# Side-chain swaps in a minibinder against Staphylococcus aureus tryptophan synthase

The target is tryptophan synthase from Staphylococcus aureus, represented by a sequence that may cover only part of the enzyme. The site combines a largely hydrophobic stretch near the N-terminus, a loop near the C-terminus and neighbouring helix and strand residues, several of them polar or acidic.

Target sequence: MTKLFIPYIMGNKDLIENATLLSENGADIIEIGVPFSDPVADGPVIMEAGQQAIKQGITIDYIFEQLEKHGNQIKCQYVLMTYYNIICHYGEQAFFEKCRDTGVYGLIIPDLPFELSQRLKQQFSHYGVKIISLVAMTTDDNV

The starting binder has 76 residues and meets this site mainly through its strands.

Starting sequence: GEVVEPEMLQSARVDEDGDLVVAHRALTEEEFEELTADAELLVEAEAGNRRLLVFDASNLGPNAYAFALYRDREDN

Computed backbone of the complex, before any changes:
Amino acid sequence: MTKLFIPYIMGNKDLIENATLLSENGADIIEIGVPFSDPVADGPVIMEAGQQAIKQGITIDYIFEQLEKHGNQIKCQYVLMTYYNIICHYGEQAFFEKCRDTGVYGLIIPDLPFELSQRLKQQFSHYGVKIISLVAMTTDDNV
Amino acid sequence: GEVVEPEMLQSARVDEDGDLVVAHRALTEEEFEELTADAELLVEAEAGNRRLLVFDASNLGPNAYAFALYRDREDN
Repeated sequence: MTKLFIPYIMGNKDLIENATLLSENGADIIEIGVPFSDPVADGPVIMEAGQQAIKQGITIDYIFEQLEKHGNQIKCQYVLMTYYNIICHYGEQAFFEKCRDTGVYGLIIPDLPFELSQRLKQQFSHYGVKIISLVAMTTDDNV
Repeated sequence: GEVVEPEMLQSARVDEDGDLVVAHRALTEEEFEELTADAELLVEAEAGNRRLLVFDASNLGPNAYAFALYRDREDN
């Protein structure tokens, strides 16, 4: 099994610079967090990063704009980690369409039940945007 | 340099169906220092005011990395 480096970074004003640096230095895929006001699956450290991004005015629209304009600088694939409510507010079809158009390889949706993830896969597969599983990590977790 | 992004522990695998499965967990500064004290430094890179450190965290499992992404804080 090939060992994969898939770093997580928060979508903030530094997004493109951080993603570019990671992509040049061994990242296979970059996870980009979309800031959310009620991040039930985040621990306190990631929650704080998201709160700082919200203070900077970061929205899903800003992230899509940055990826549209500058995503070609990122030398590897990138995915969005987003809570489902953001997708619902955007509109599911419009969200998947924008992912395709901005080069988003896949989605991690931490609050999405398995049955809904299967529906999204079936309904939107033609956009070529994957639904990626997130699992819990412990210090003893071997995969 | 000042830590602006969370220090992270990360792993990933491909499951039986060929689907990507990822895991990550933010680390406190103390946890990061402890986990990386004897870990192999794989990457040390800089761009502008950014600095990236990536460590092999195989001491925690065969598919794990630990990394930190720093940015100098400037008073404007």

All structures and outcomes here come from computer modelling and, though plausible, have not been confirmed by experiment. Each candidate is made from the working design, the best so far, and compared with it. Target residues are labelled as such, and all others belong to the binder.

Candidate 1. A23S, H24R and A64M give a better predicted binder, which becomes the working design. H24 hydrogen-bonds to target E31, whereas R24 forms a salt bridge with it and lies against target Y8 and L134. M64 adds contact with target M137 and T139, while S23 loses target V135. The charge pair and added nonpolar contact are plausible causes, but no swap is isolated.

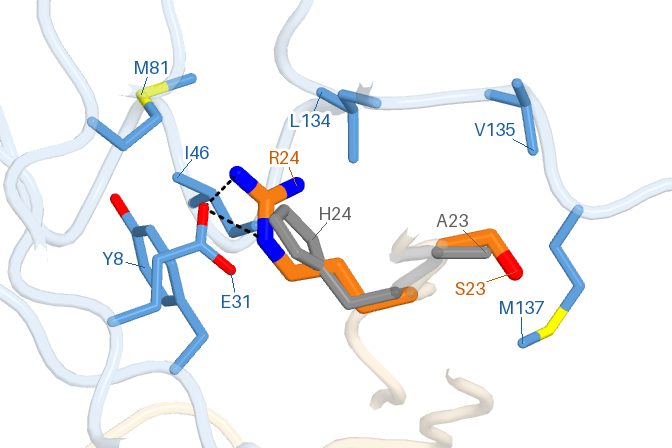
H24R and A23S near target Y8, E31 and M137, with old side chains gray, new ones orange and target residues blue. Only one of the repeated predictions is pictured each time, with dashes for its possible hydrogen bonds; a bond that most other predictions lack is treated as absent in the text.

Candidate 2. With V21R, predicted affinity is far lower. Valine rests against target S133 and V135, but arginine keeps only the former, and neighbouring L20 loses its backbone hydrogen bond to target S133. In this setting, the swap appears to loosen the pairing between the binder's second strand and the target loop.

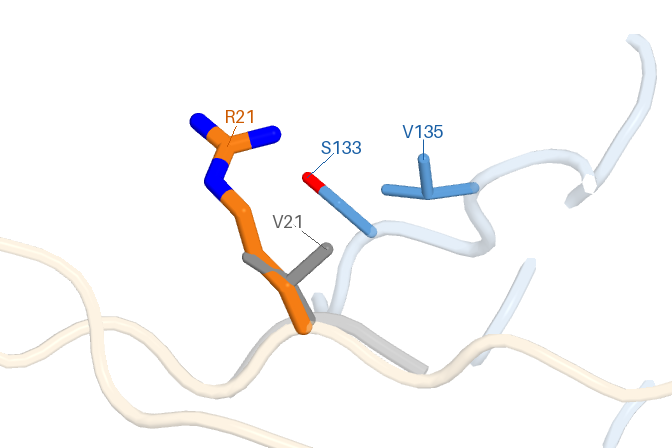
V21R beside target S133 and V135.

Candidate 3. Q10S with R24H is expected to be a much weaker binder. The swaps remove the glutamine that hydrogen-bonds to the backbone of target L4 and I6, and the arginine that pairs with target E31. The binder cannot be placed reliably, so there are no new contacts to interpret.

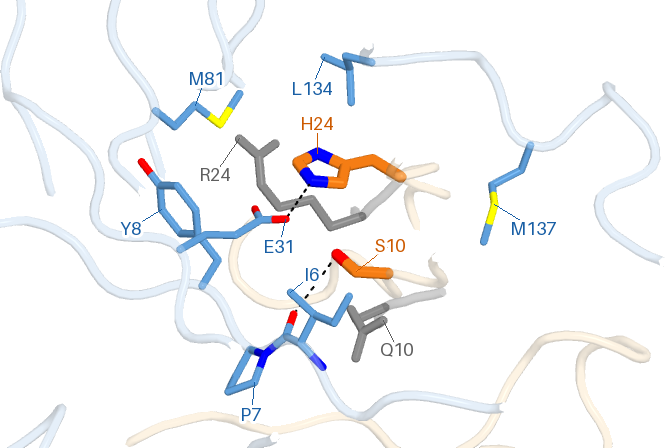
R24H and Q10S with target I6, Y8 and E31.

Candidate 4. Q10Y and R25V make a far poorer predicted binder. Y10 retains its contacts with target I6 but loses target L4 and F5, and the backbone bond from L20 to target S133 disappears. Position 25 only grazes the target in either form, which suggests that the bulky ring at 10 is the problem.

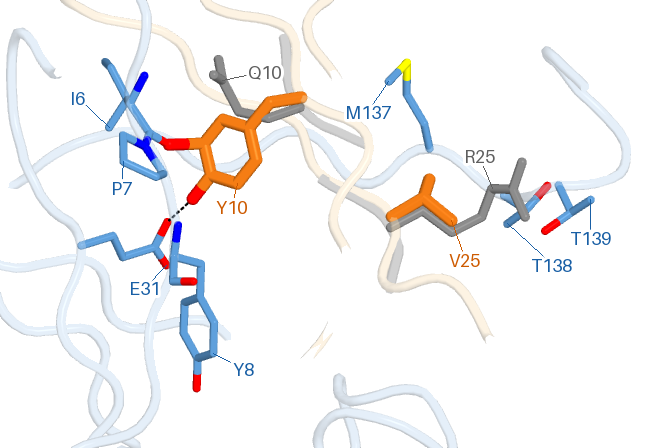
Q10Y and R25V with target I6, M137 and T139.

Candidate 5. Predicted affinity is lower after S23Y and Y65F. Y23 adds contact with target V135, but L9 loses target M137, while F65 keeps the tyrosine's contacts with target K3, L4 and F5. Crowding at 23 or the missing hydroxyl at 65 could be responsible.

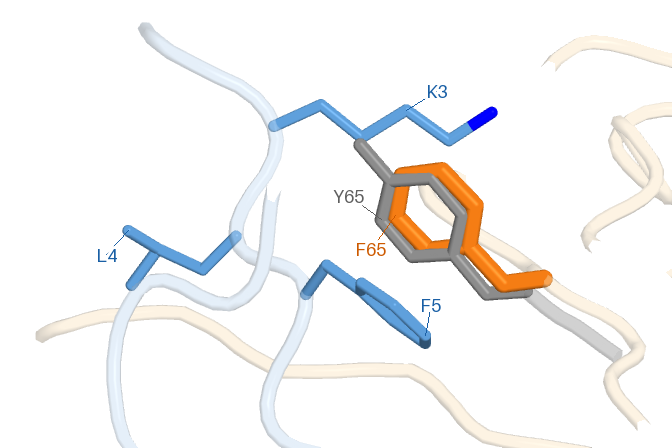
Y65F against target K3, L4 and F5.

Candidate 6. Together, E5L, L20N and N63E lower predicted affinity sharply. Leucine cannot reproduce the hydrogen bonds from E5 to target M10, N12 and N18. N20 gives up hydrophobic contact with target I6 and I132 and the backbone bond to target S133. Position 63 stays peripheral, so mismatched polarity at 5 and 20 is the likelier explanation.

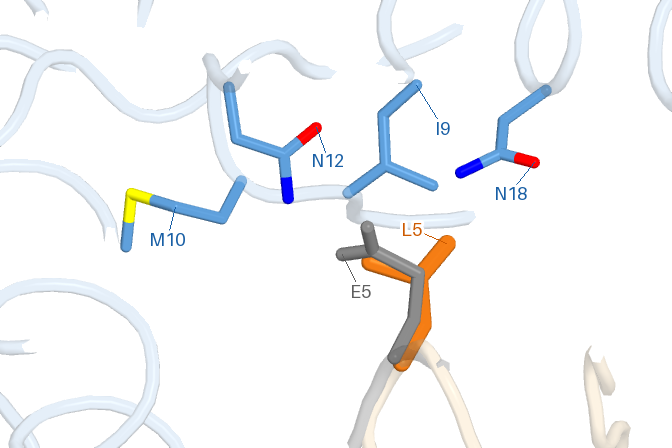
E5L near target M10, N12 and N18.

Candidate 7. E7M with M8F is expected to be a stronger binder, and both swaps are carried forward. M8 touches target Y8, whereas the phenylalanine ring also reaches target I46. Position 7 has no lasting contact before or after. Elsewhere, S23 gains a hydrogen bond to the target backbone while E5 and Q10 each lose one, leaving the source of the gain uncertain.

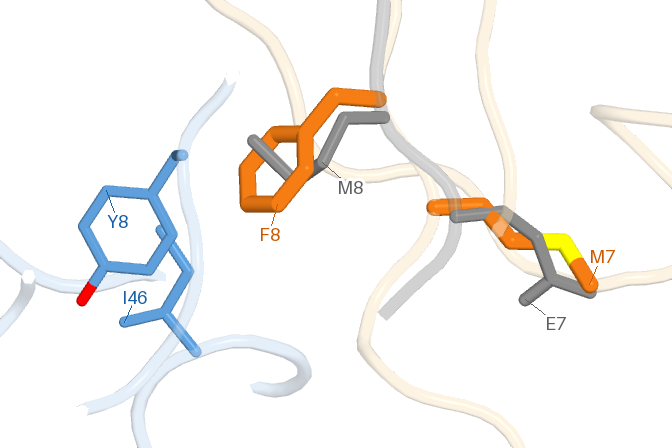
M8F and E7M with target Y8 and I46.

Candidate 8. Q10V and F67E yield a much poorer predicted binder. V10 loses the glutamine's hold on target F5 and I6. E67 gains a hydrogen bond to the backbone of target Y8 but also leaves target F5, and L20 loses target I132 and S133. New polar contacts apparently cannot make up for uncovering this hydrophobic stretch.

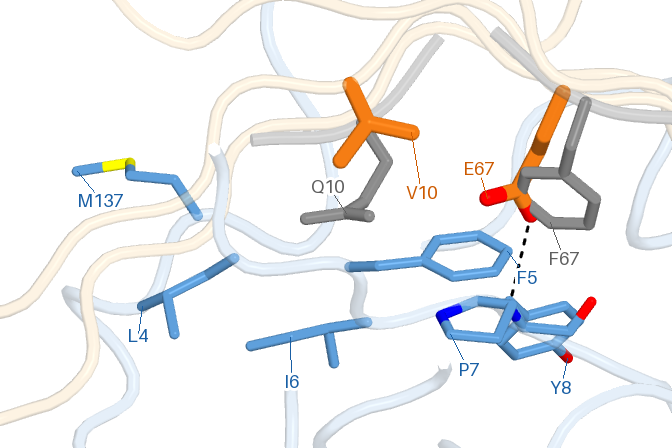
F67E and Q10V around target F5, I6, P7 and Y8.

Candidate 9. Q10M and S58T leave predicted affinity about the same and are not adopted. M10 lacks the hydrogen bond to the backbone of target I6 but still covers target F5 and I6, and T58 preserves the bond to target K3. Reach and flexibility at 10 may therefore matter more than hydrogen bonding.

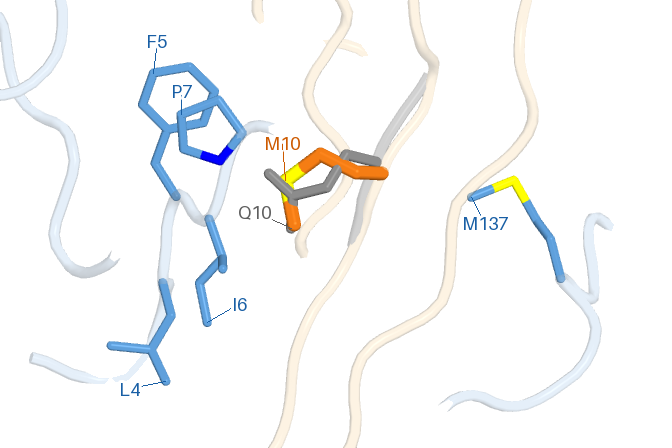
Q10M beside target F5 and I6.

Candidate 10. Predicted affinity is higher with P6S, which enters the working design. Proline contacts target V45 and A49, whereas serine hydrogen-bonds to the backbone of target Y8. Q10 also regains its bond to target L4, and D19 forms a salt bridge with target K121. Replacing the rigid ring with a residue able to donate hydrogen bonds may let the first strand settle more favorably.

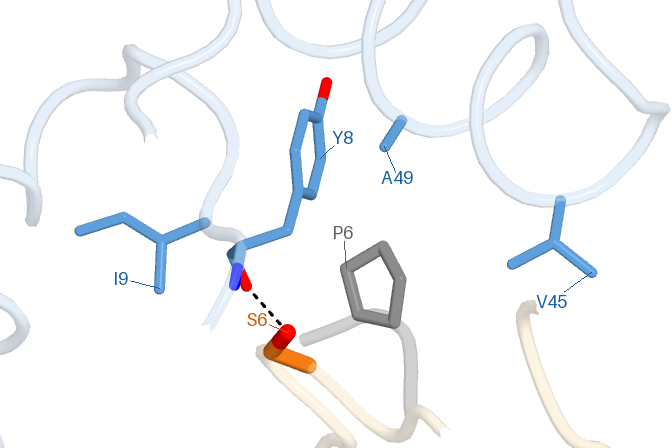
P6S among target Y8, I9, V45 and A49.

Candidate 11. Y65K plus F67S is expected to be a weaker binder. Both positions still touch target F5, but 65 loses target K3 and L4, and 67 loses target P7. The bond from S58 to target K3 also goes. The aromatic rings probably supply a broad surface that lysine and serine cannot.

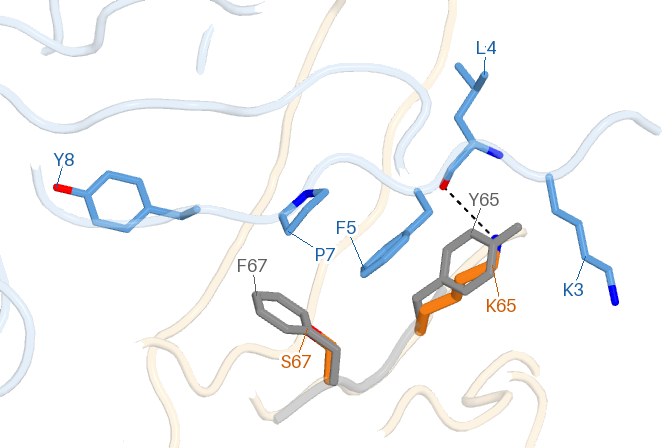
Y65K and F67S along target K3, L4, F5 and P7.

Candidate 12. L35F, V54A and Y65R produce a poorer predicted binder. R65 loses target L4 and brings a positive charge close to target K3. A54 still touches target F5, and position 35 remains off the interface. Repulsion and the loss of the ring at 65 are reasonable explanations, although the smaller residue at 54 may contribute.

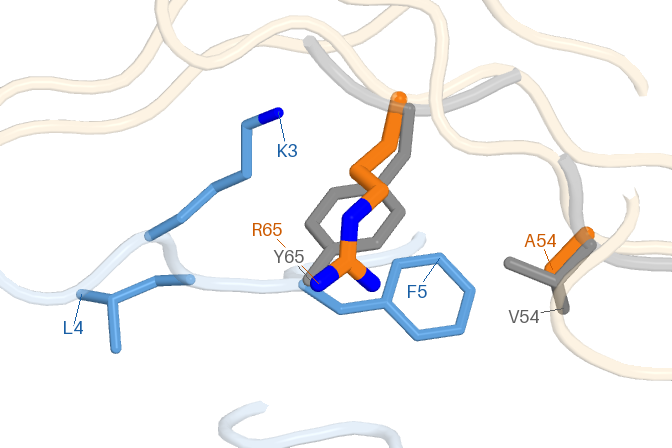
Y65R and V54A near target K3, L4 and F5.

Candidate 13. The reversal F8M has essentially no effect on predicted affinity, and F8 stays. Methionine now reaches both target Y8 and I46, just as phenylalanine does. The ring thus seems dispensable in this working design, whatever its part in candidate 7.

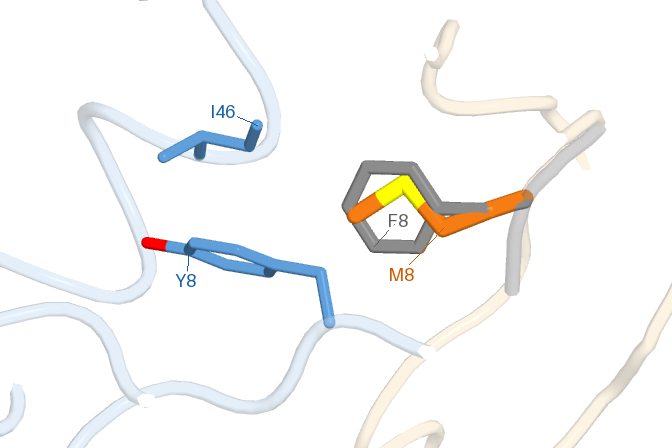
F8M beside target Y8 and I46.

Candidate 14. With R25Y and L52N, predicted affinity is much lower. L52 spans target L21, L22 and N25, whereas N52 retains only target L22. Q10 also loses target L4 and F5. Because position 25 remains marginal, the likelier cause is a polar amide facing the target's leucines.

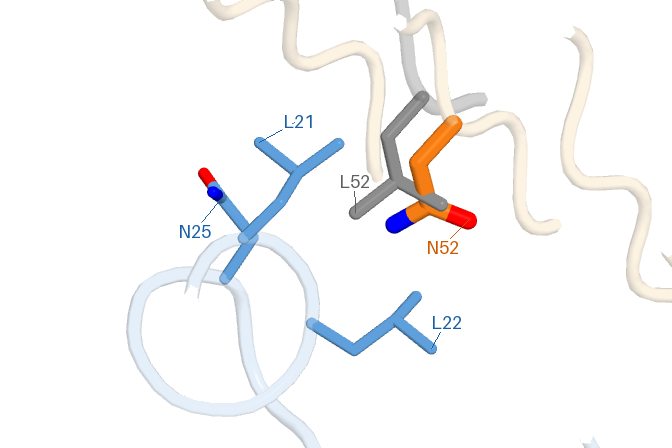
L52N facing target L21, L22 and N25.

Candidate 15. A12M, V21W and L35Y give a comparable predicted binder and are not kept. M12 extends the alanine's contact with target I6 to target K3 and L4, W21 preserves contact with target S133 and V135, and Y35 stays clear. Losses elsewhere, including that between Q10 and target F5, may offset the added surface.

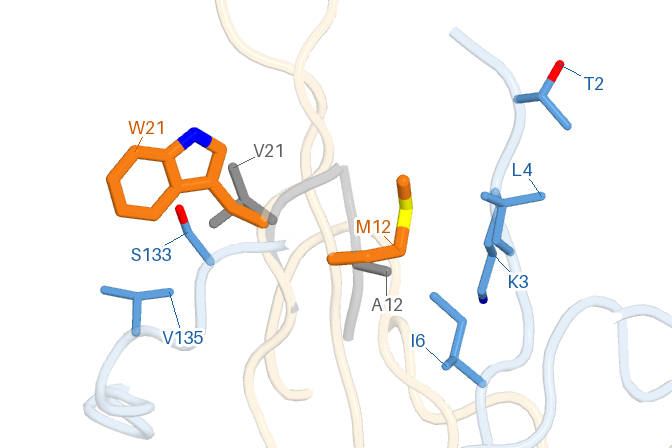
A12M and V21W with target K3, L4, I6, S133 and V135.

Candidate 16. Predicted affinity is little changed by A45I, R50K and R71K, so the working design stands. Both lysines maintain the salt bridges to target D14, K50 still hydrogen-bonds to target N18, and I45 only brushes the surface. Either positive side chain appears to serve at this acidic patch.

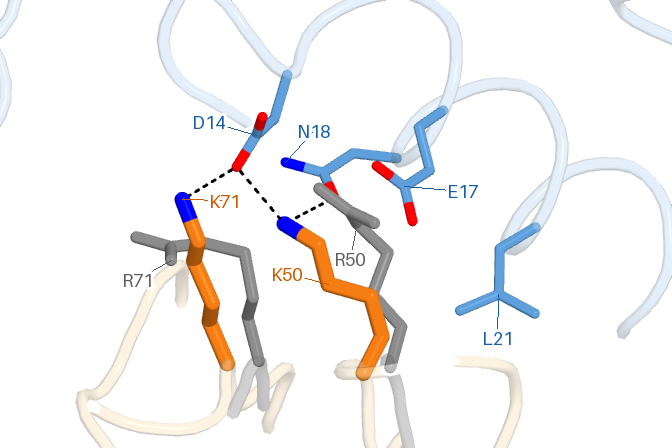
R50K and R71K near target D14, E17 and N18.

Candidate 17. S23A is expected to bind about equally well, and serine is retained. Either residue contacts target V135 and M137. The hydroxyl seems unnecessary here, which points tentatively to R24 or M64 as the source of the gain in candidate 1.

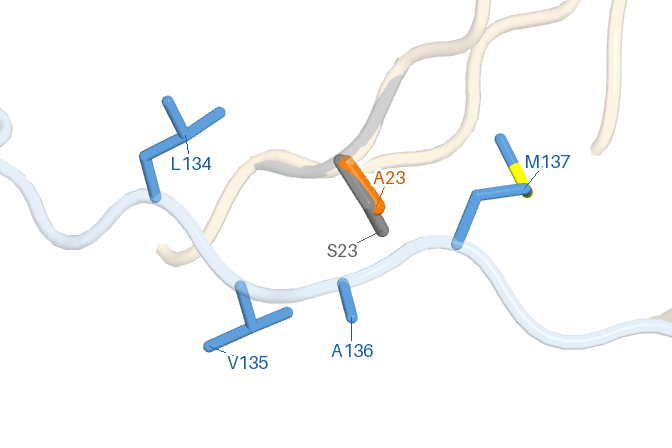
S23A against target V135 and M137.

Candidate 18. R13V, V21R and D72Y leave predicted affinity roughly level and are not carried forward. V13 gains contact with target M1, R21 largely withdraws from target S133 and V135, and Y72 makes no stable contact. Unlike in candidate 2, L20 keeps its backbone bond to target S133. The accompanying swaps or the changed working design may explain why arginine is now tolerated.

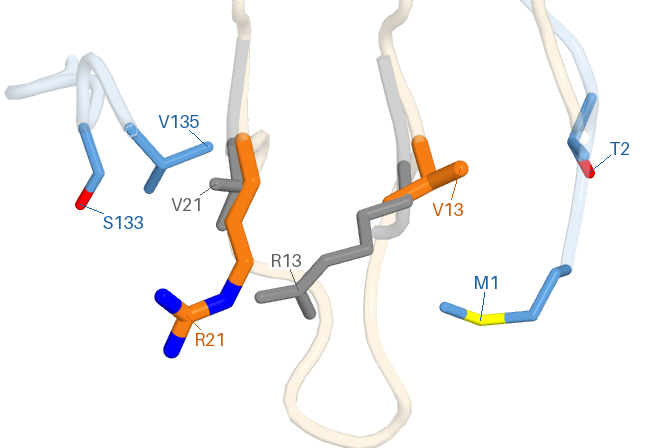
V21R and R13V with target M1, S133 and V135.

Candidate 19. V14Q makes no appreciable difference to predicted affinity and is not adopted. A faint contact with target L4 gives way to contact with target M1, suggesting that the tip of the target chain offers little.

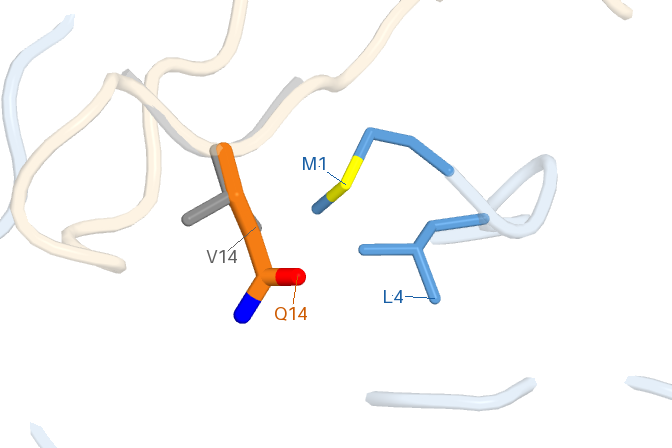
V14Q near target M1 and L4.

The best design overall is candidate 10, which carries P6S, E7M, M8F, A23S, H24R and A64M. It is a far better predicted binder than the starting design, and its interface is modelled with confidence.

Final sequence: GEVVESMFLQSARVDEDGDLVVSRRALTEEEFEELTADAELLVEAEAGNRRLLVFDASNLGPNMYAFALYRDREDN

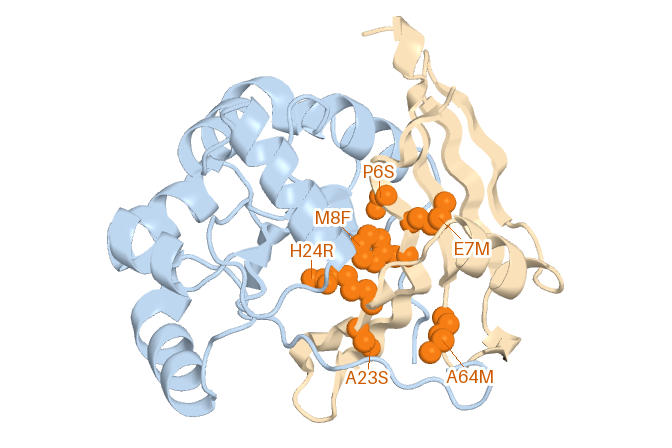
The final complex, with the target pale blue, the binder pale orange and side chains that differ from the start as orange spheres.

Against this target, the predictions favor nonpolar cover for the hydrophobic surfaces. Aromatic residues at binder positions 65 and 67 and a long, unbranched glutamine or methionine at 10 cover the stretch around target F5. Leucine at 52 suits target L21 and L22. Leucine at 20 meets target I6 and I132, while the backbone at 20 and 22 pairs with target S133 and V135. Phenylalanine or methionine serves at 8, serine or alanine suffices at 23, and methionine at 64 reaches target M137 and T139.

The favored polar residues each have a specific partner: serine at 6 for the backbone of target Y8, glutamate at 5 for target N12 and N18, arginine at 24 for target E31, and arginine or lysine at 50 and 71 for target D14. The predictions disfavor short or aromatic residues at 10, positive charge at 65, polar replacements at 20, 52 and 67, and swaps at 21 that disturb the backbone pairing. Most of these preferences are inferred from combined swaps, and only the predicted gain from serine at 6 is isolated.